Side-chain swaps in a nanobody against a HicB-like antitoxin

A cysteine on a beta strand is the landmark of this site on a bacterial HicB-like antitoxin domain protein. Charged residues lie around the strand, and a neighboring helix offers a largely hydrophobic face. All structures and binding outcomes here are computed, not measured.

Target sequence: MKIFGYTAVVWKETEGYVSKCPELGVASCGDSFEDAVANLREAVELFLENAKQLNLLEDFEESLITKEKYTAHLEATIP

Starting nanobody: EVQLVESGGGLVQAGDSLRLSCTASGRTPLLSAVAWFRQAPGKEREFVSVINLRDGSTDYADSVRGRFSISADSAKNTVYLQMNSLKPEDTAVYYCAVGNVYGIRYGAIRSLYDHWGQGTQVTVSS

The two are predicted to dock like this:
Amino acid sequence: MKIFGYTAVVWKETEGYVSKCPELGVASCGDSFEDAVANLREAVELFLENAKQLNLLEDFEESLITKEKYTAHLEATIP
Amino acid sequence: EVQLVESGGGLVQAGDSLRLSCTASGRTPLLSAVAWFRQAPGKEREFVSVINLRDGSTDYADSVRGRFSISADSAKNTVYLQMNSLKPEDTAVYYCAVGNVYGIRYGAIRSLYDHWGQGTQVTVSS
């Protein structure tokens, strides 16, 4: 049994909340922040189970193991 | 990584049928959702249909429900959009999009999809 750490990034759009796991490229959504996080957790667990069965889990391990993770909010101006 | 190629577009007359194909390469066994969107000139890209590759469930925009059908052939890493009873209003560039998306209820949200094809033109003359 392995325990992996991953990140949920959540933002609100017109139709609901979008959640993404940048380490794995997994996305989900929900009607609330809490739903979007819970749905993302389920999606990530299914993704990791499938990746393990297909022997692809090694591709993601470094990004899941590192504890050196940071976020920054940046702005861009588009003419 | 994942690359998508659409094909099957063309010029047809109202009432005709076309079948679009979206073939994926790369890390396709990890994909969970494939959608079709379309964009007519001067309009925003709009949702057409989505299929969940894990359970086979589908959804459609109201404007195409009953006329279009989405399906998948996992052996060929290909998703199809069968378009019947085509109307001039269906004229657009059609894009396939993929992502690791849980559930299809929110399939119309464009930001859920990480990879997009370059599009195939469908033109329906009256």

Numbering is sequential along each chain and follows no antibody scheme. The binder's CDR3 loop pairs backbone to backbone with target Ala27, near Cys29, while CDR1 lies against the helical face. Each mutant is built on the best design so far, called the template, and compared with it. Swapped residues always belong to the binder, and the residues they touch belong to the target.

1. R54I/L112M changes Arg54 in CDR2, which grazes target Asn50, and Leu112 in CDR3, which brushes Val18, Lys20, Ala27, Ser28 and Cys29. The predicted verdict is an equivalent binder, so the template stays. Met112 settles against the last three of these, Ile54 finds no steady partner, and binder Tyr102 loses its hydrogen bond to target Glu42. Gains and losses may cancel.

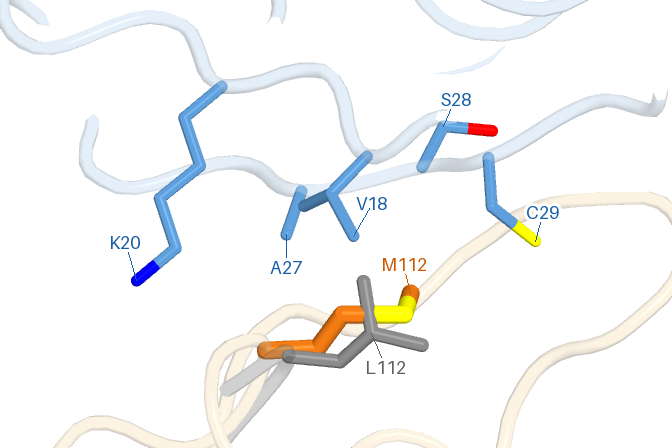
L112M beside target Val18, Lys20, Ala27, Ser28 and Cys29, with the old side chain in gray, the new one in orange and the target's residues in blue. Throughout, dashed lines are the polar contacts of just the one model drawn; the discussion ignores those that don't recur across predictions.

2. R54Y/V101F/I104V replaces Arg54 along with two CDR3 residues: Val101, which just reaches target Ala27, and Ile104, which has no steady contact. For predicted binding, the combination is strongly beneficial and becomes the template. Tyr54 packs against Leu46 and Phe101 against Ala27, while Val104 stays clear. The rings plausibly cover nonpolar surface that their predecessors hardly reached, outweighing the lost hydrogen bond from binder Tyr102 to target Glu42, but no single swap can be credited.

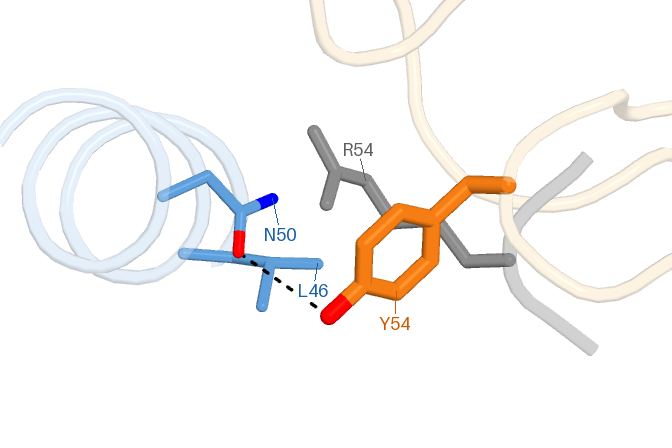
R54Y beside target Leu46 and Asn50.

3. L31Y/R105Y/L112N alters Leu31 in CDR1, which rests on target Ala43, Leu46 and Phe47, Arg105 in CDR3, which forms a salt bridge with Asp31, and Leu112, now against Cys29. For this mutant, predicted binding deteriorates sharply, and it is dropped. The model cannot place the binder with confidence, so there are no new contacts to read. Crowding at the helix, the missing charge and a polar group replacing leucine are all possible causes.

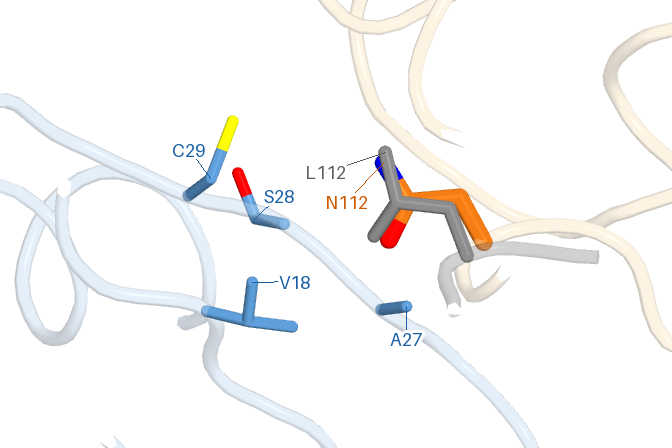
L112N beside target Val18, Ala27, Ser28 and Cys29.

4. Y54F/N100F/Y106F puts phenylalanine at three positions. Tyr54 touches target Leu46, and Tyr106 in CDR3 touches Cys29. Asn100, also in CDR3, hydrogen-bonds to the Gly25 backbone, nestles against Gly25, Val26 and Phe47, and pairs its own backbone with Ala27. The mutant brings a large predicted affinity loss and is discarded. Phe54 and Phe106 keep their partners, with Phe106 adding Gly30, but Phe100 retains only the backbone pairing. Suspicion falls on position 100, where a ring cannot replace the amide's hydrogen bond.

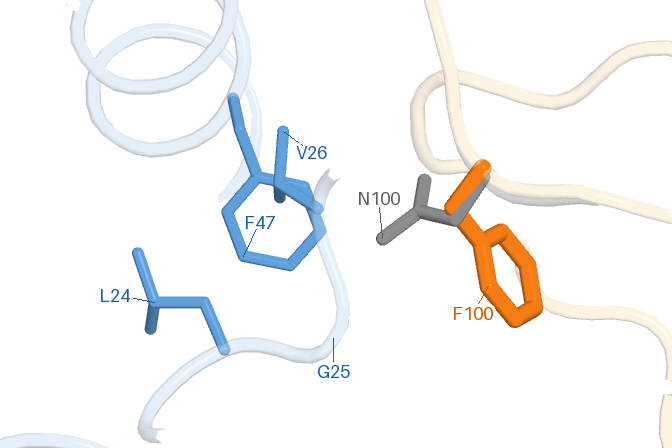
N100F beside target Leu24, Gly25, Val26 and Phe47.

5. Y102K changes a CDR3 tyrosine that, in this template, leans on target Leu46. The binder is now predicted to bind the target more readily, and the mutant becomes the template. Lys102 forms a salt bridge with Glu42 and packs against Ala43 and Leu46. Lysine seems to suit this spot because its hydrocarbon stem can lie along the helix while its charged tip reaches the acid.

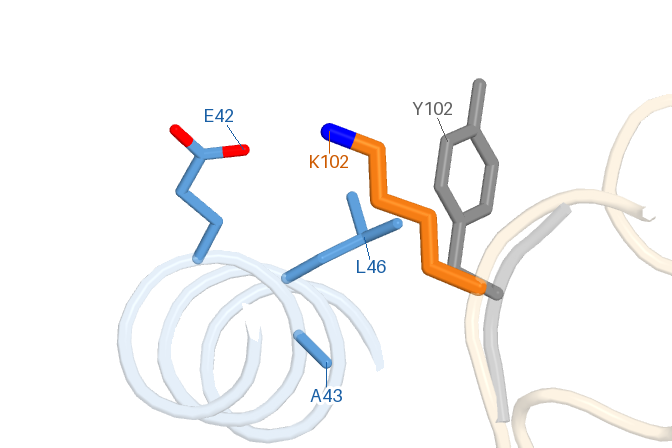
Y102K beside target Glu42, Ala43 and Leu46.

6. Y54S/F101R/D114E replaces Tyr54, now on target Leu46 and Asn50, Phe101 on Ala27, and Asp114 in CDR3, which forms a salt bridge with Lys20. After these swaps, the binder is expected to bind more loosely, so the template stays. Glu114 preserves the salt bridge, but Ser54 loses contact and Arg101 only skims Ala27 and Cys29. Lost aromatic packing is the likeliest cost.

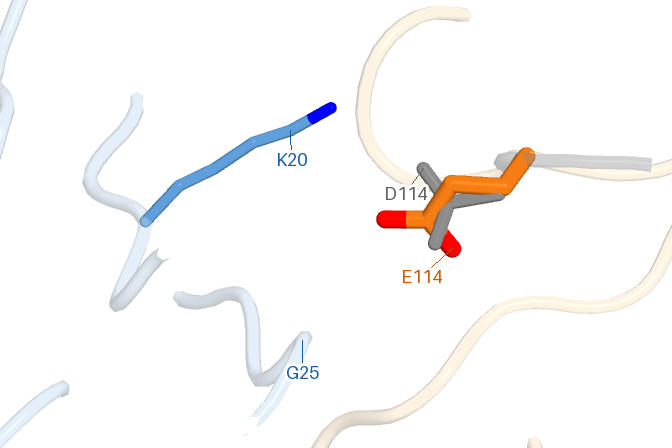
D114E beside target Lys20 and Gly25.

7. A33N enlarges a residue at the edge of CDR1 that has no steady target contact. The predicted verdict is a severely impaired binder, which is set aside. Asn33 makes no steady contact either, yet binder Leu31 comes away from target Ala43, Leu46 and Phe47, while binder Leu30 picks up Phe60. The effect looks indirect, perhaps because the larger, polar side chain disturbs how the loops sit.

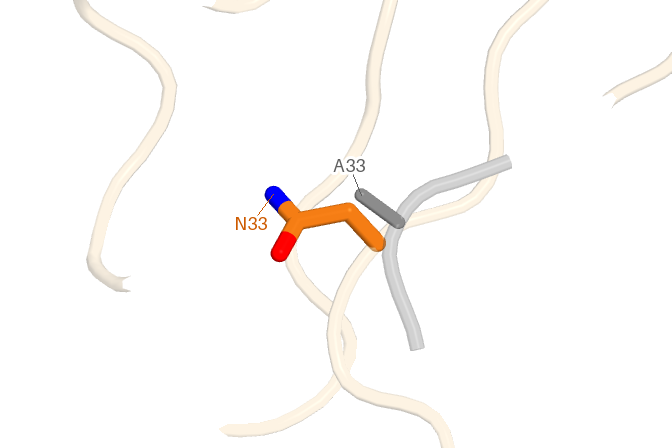
A33N, with no target residue close enough to be drawn.

8. A108S/R110E changes two CDR3 residues, neither in steady contact with the target. For predicted binding, the pair is beneficial and joins the template. Ser108 just grazes Glu15, and Glu110 has no steady partner. The contacts do not explain the gain, and the two swaps cannot be separated.

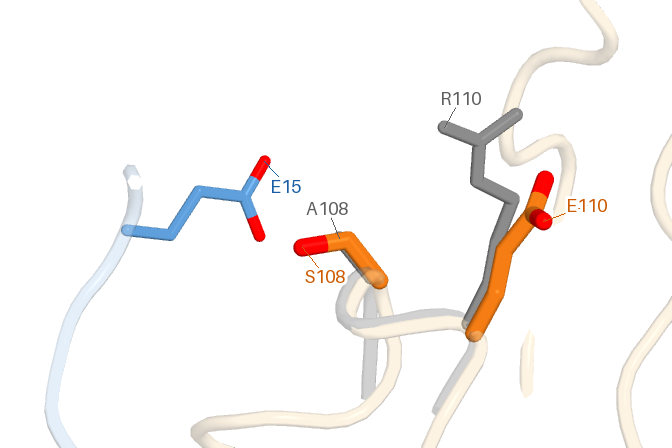
A108S and R110E with target Glu15.

9. A33N/Y106L replaces Ala33, which stays off the target, and Tyr106, which lies on Cys29. For this mutant, predicted binding deteriorates, and the template is retained. Leu106 still touches Cys29, and Asn33 has no steady partner. Elsewhere, binder Tyr54 trades packing on target Leu46 for a hydrogen bond to Gln53, and binder Phe101 leaves Ala27. Either swap could be behind this rearrangement.

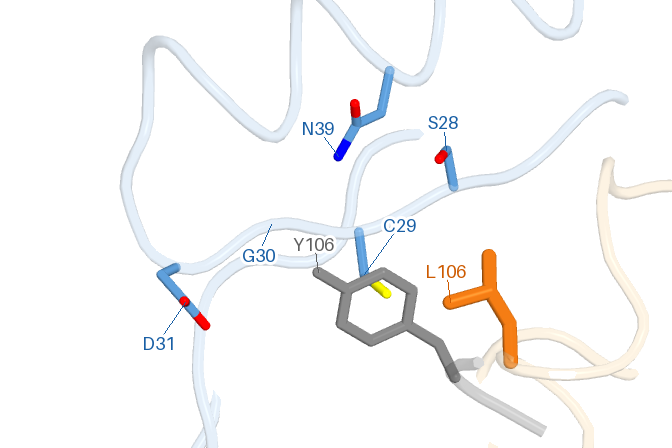
Y106L beside target Ser28, Cys29, Gly30, Asp31 and Asn39.

10. Y54F removes the hydroxyl from the ring that lies on target Leu46 and Asn50. The mutant comes out at about parity in predicted affinity, so Tyr54 stays. Phe54 keeps the same partners, suggesting that the ring does the packing and the hydroxyl adds little. This swap is therefore an unlikely cause of the loss in mutant 4.

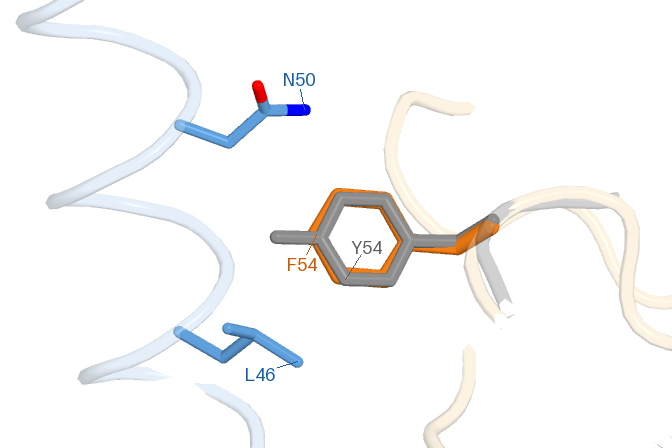
Y54F beside target Leu46 and Asn50.

11. P29L/Y106L replaces Pro29 in CDR1, which has no steady contact in this template, and Tyr106 on target Cys29. The binder is now predicted to bind far less readily, and neither swap is kept. No reliable arrangement of the complex emerges. Proline restricts the backbone, so its removal may loosen CDR1, but the swap at 106 could also be responsible.

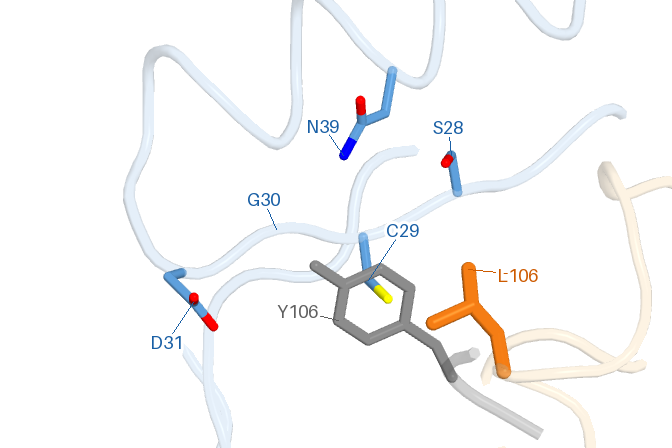
Y106L beside target Ser28, Cys29, Gly30, Asp31 and Asn39.

12. A33N returns alone, this time on the template carrying Ser108 and Glu110, where Ala33 still has no steady contact. After the swap, the binder is expected to bind much more loosely, and alanine stays. Binder Leu30 again picks up target Phe60, but Leu31 holds its place, so its displacement in mutant 7 cannot be the whole explanation. The position may simply need a small side chain, though the contacts do not show why.

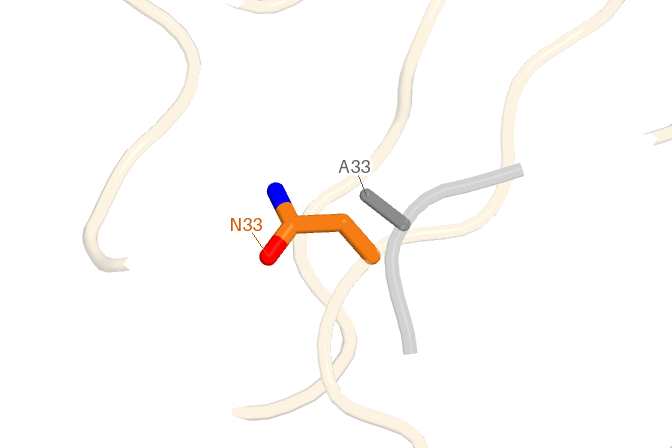
A33N, with no target residue near enough to appear.

13. Y54Q/N100T/F101K replaces Tyr54 on target Leu46 and Asn50, Asn100 on the Gly25 to Ala27 stretch and Phe47, and Phe101 on Ala27. The predicted verdict is a severely impaired binder, and the template stands. The docking is too uncertain to give new contacts. Two rings disappear together with the hydrogen-bonding amide at 100, and any of these losses could matter.

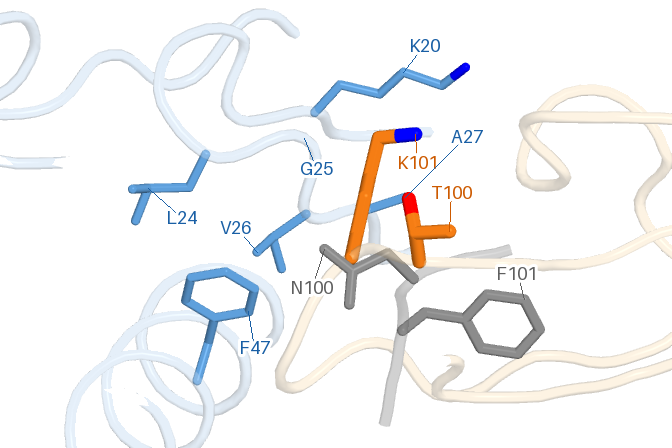
N100T and F101K, laid onto the template's pose, beside target Lys20, Leu24, Gly25, Val26, Ala27 and Phe47.

14. N100L/Y106I puts aliphatic side chains in place of Asn100, hydrogen-bonded to target Gly25, and Tyr106 on Cys29. For predicted binding, the pair is strongly detrimental and is dropped. Leu100 keeps Val26, Phe47 and the pairing with Ala27 but loses Gly25, while Ile106 touches Val18, Ser28 and Cys29. Binder Ser111 also loses its hydrogen bond to the Lys20 backbone. Leucine is close to asparagine in size, so the missing polar group is a plausible cost, although position 100 is never changed alone.

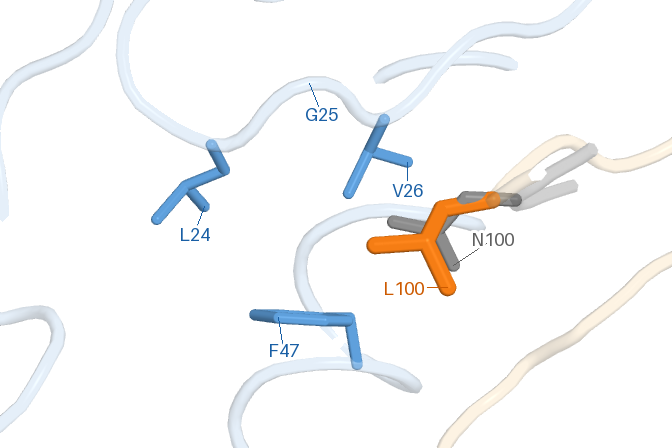
N100L beside target Leu24, Gly25, Val26 and Phe47.

15. Y106L changes only the tyrosine on target Cys29. For this mutant, predicted binding deteriorates sharply, so tyrosine stays. Leu106 touches Val18, Ala27, Ser28 and Cys29, but binder Ile109 leaves Cys29 and binder Leu31 leaves Ala43. A wider spread of contacts need not mean a better fit, and the tyrosine may help hold the binder in position. Mutant 9 combines this swap with A33N yet suffers less than either does alone, so these predicted effects do not simply add.

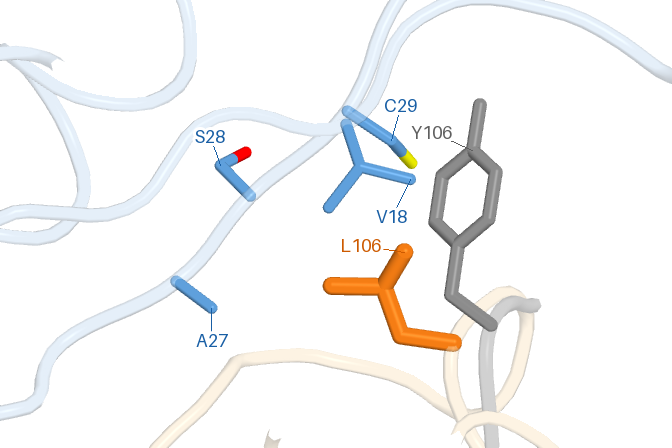
Y106L, with the old binder laid onto the new pose, beside target Val18, Ala27, Ser28 and Cys29.

16. R27F/S111D replaces Arg27 in CDR1, which forms a salt bridge with target Asp59, and Ser111 in CDR3, which hydrogen-bonds to Glu13 and the Lys20 backbone. The mutant brings a large predicted affinity loss and is discarded. Phe27 finds no steady partner. Asp111 keeps the Lys20 bond and gains one to Trp11, but sits close to the like-charged Glu13, and packing by binder Asn100 and Phe101 thins out. The lost salt bridge and the new repulsion probably both contribute.

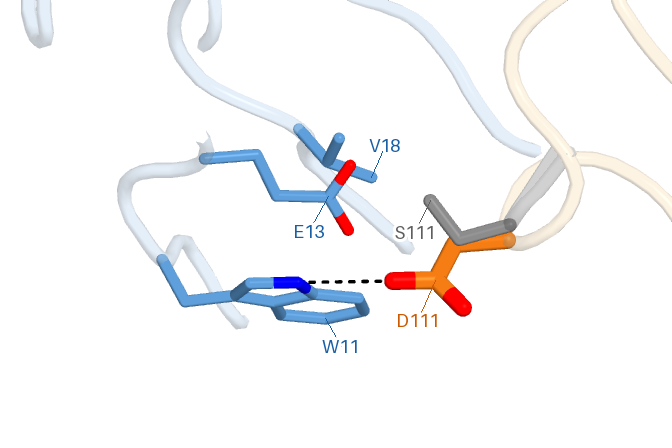
S111D beside target Trp11, Glu13 and Val18.

17. S111Y changes only the serine bonded to target Glu13 and the Lys20 backbone. The binder is now predicted to bind far less readily, and the template stays. Tyr111 lies against Glu13 but makes neither hydrogen bond. It still has a hydroxyl, but the bulky ring presumably carries that group too far out to do serine's job.

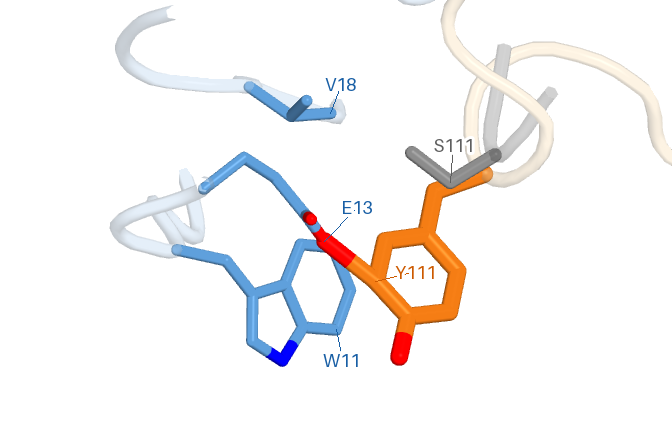
S111Y beside target Trp11, Glu13 and Val18.

The best design overall is mutant 8, which carries R54Y/V101F/I104V, Y102K and A108S/R110E. It is predicted to bind far better than the starting nanobody, and its interface is modelled with confidence.

Final sequence: EVQLVESGGGLVQAGDSLRLSCTASGRTPLLSAVAWFRQAPGKEREFVSVINLYDGSTDYADSVRGRFSISADSAKNTVYLQMNSLKPEDTAVYYCAVGNFKGVRYGSIESLYDHWGQGTQVTVSS

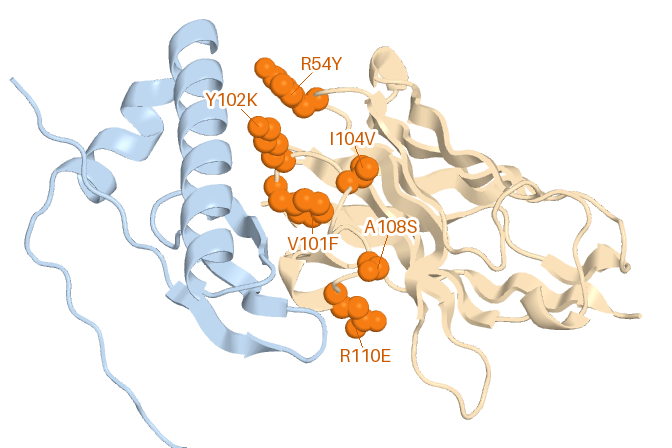
The whole final complex, with the target in pale blue, the binder in pale orange and the side chains that differ from the start as orange spheres.

Along this target's strand, the predictions favor a CDR3 that combines hydrogen bonds with aromatic packing: Asn100 bonded to target Gly25 and Ala27, Phe101 on Ala27, Tyr106 and Ile109 on Cys29, and a small Ser111 reaching Glu13 and the Lys20 backbone. On the helical face, they favor binder Leu30 and Leu31 around target Phe47, either tyrosine or phenylalanine at 54 over Leu46, and Lys102 stretching to Glu42. The favored design also matches charges, pairing binder Arg27, Arg105 and Asp114 with target Asp59, Asp31 and Lys20, though none of these three is tested alone.

The clearest things to avoid are asparagine at binder position 33, leucine at 106 and a bulky ring at 111. On evidence from combined swaps only, the predictions also disfavor replacing Asn100 or Pro29, giving up the rings at 54 and 101, and placing an acid beside target Glu13.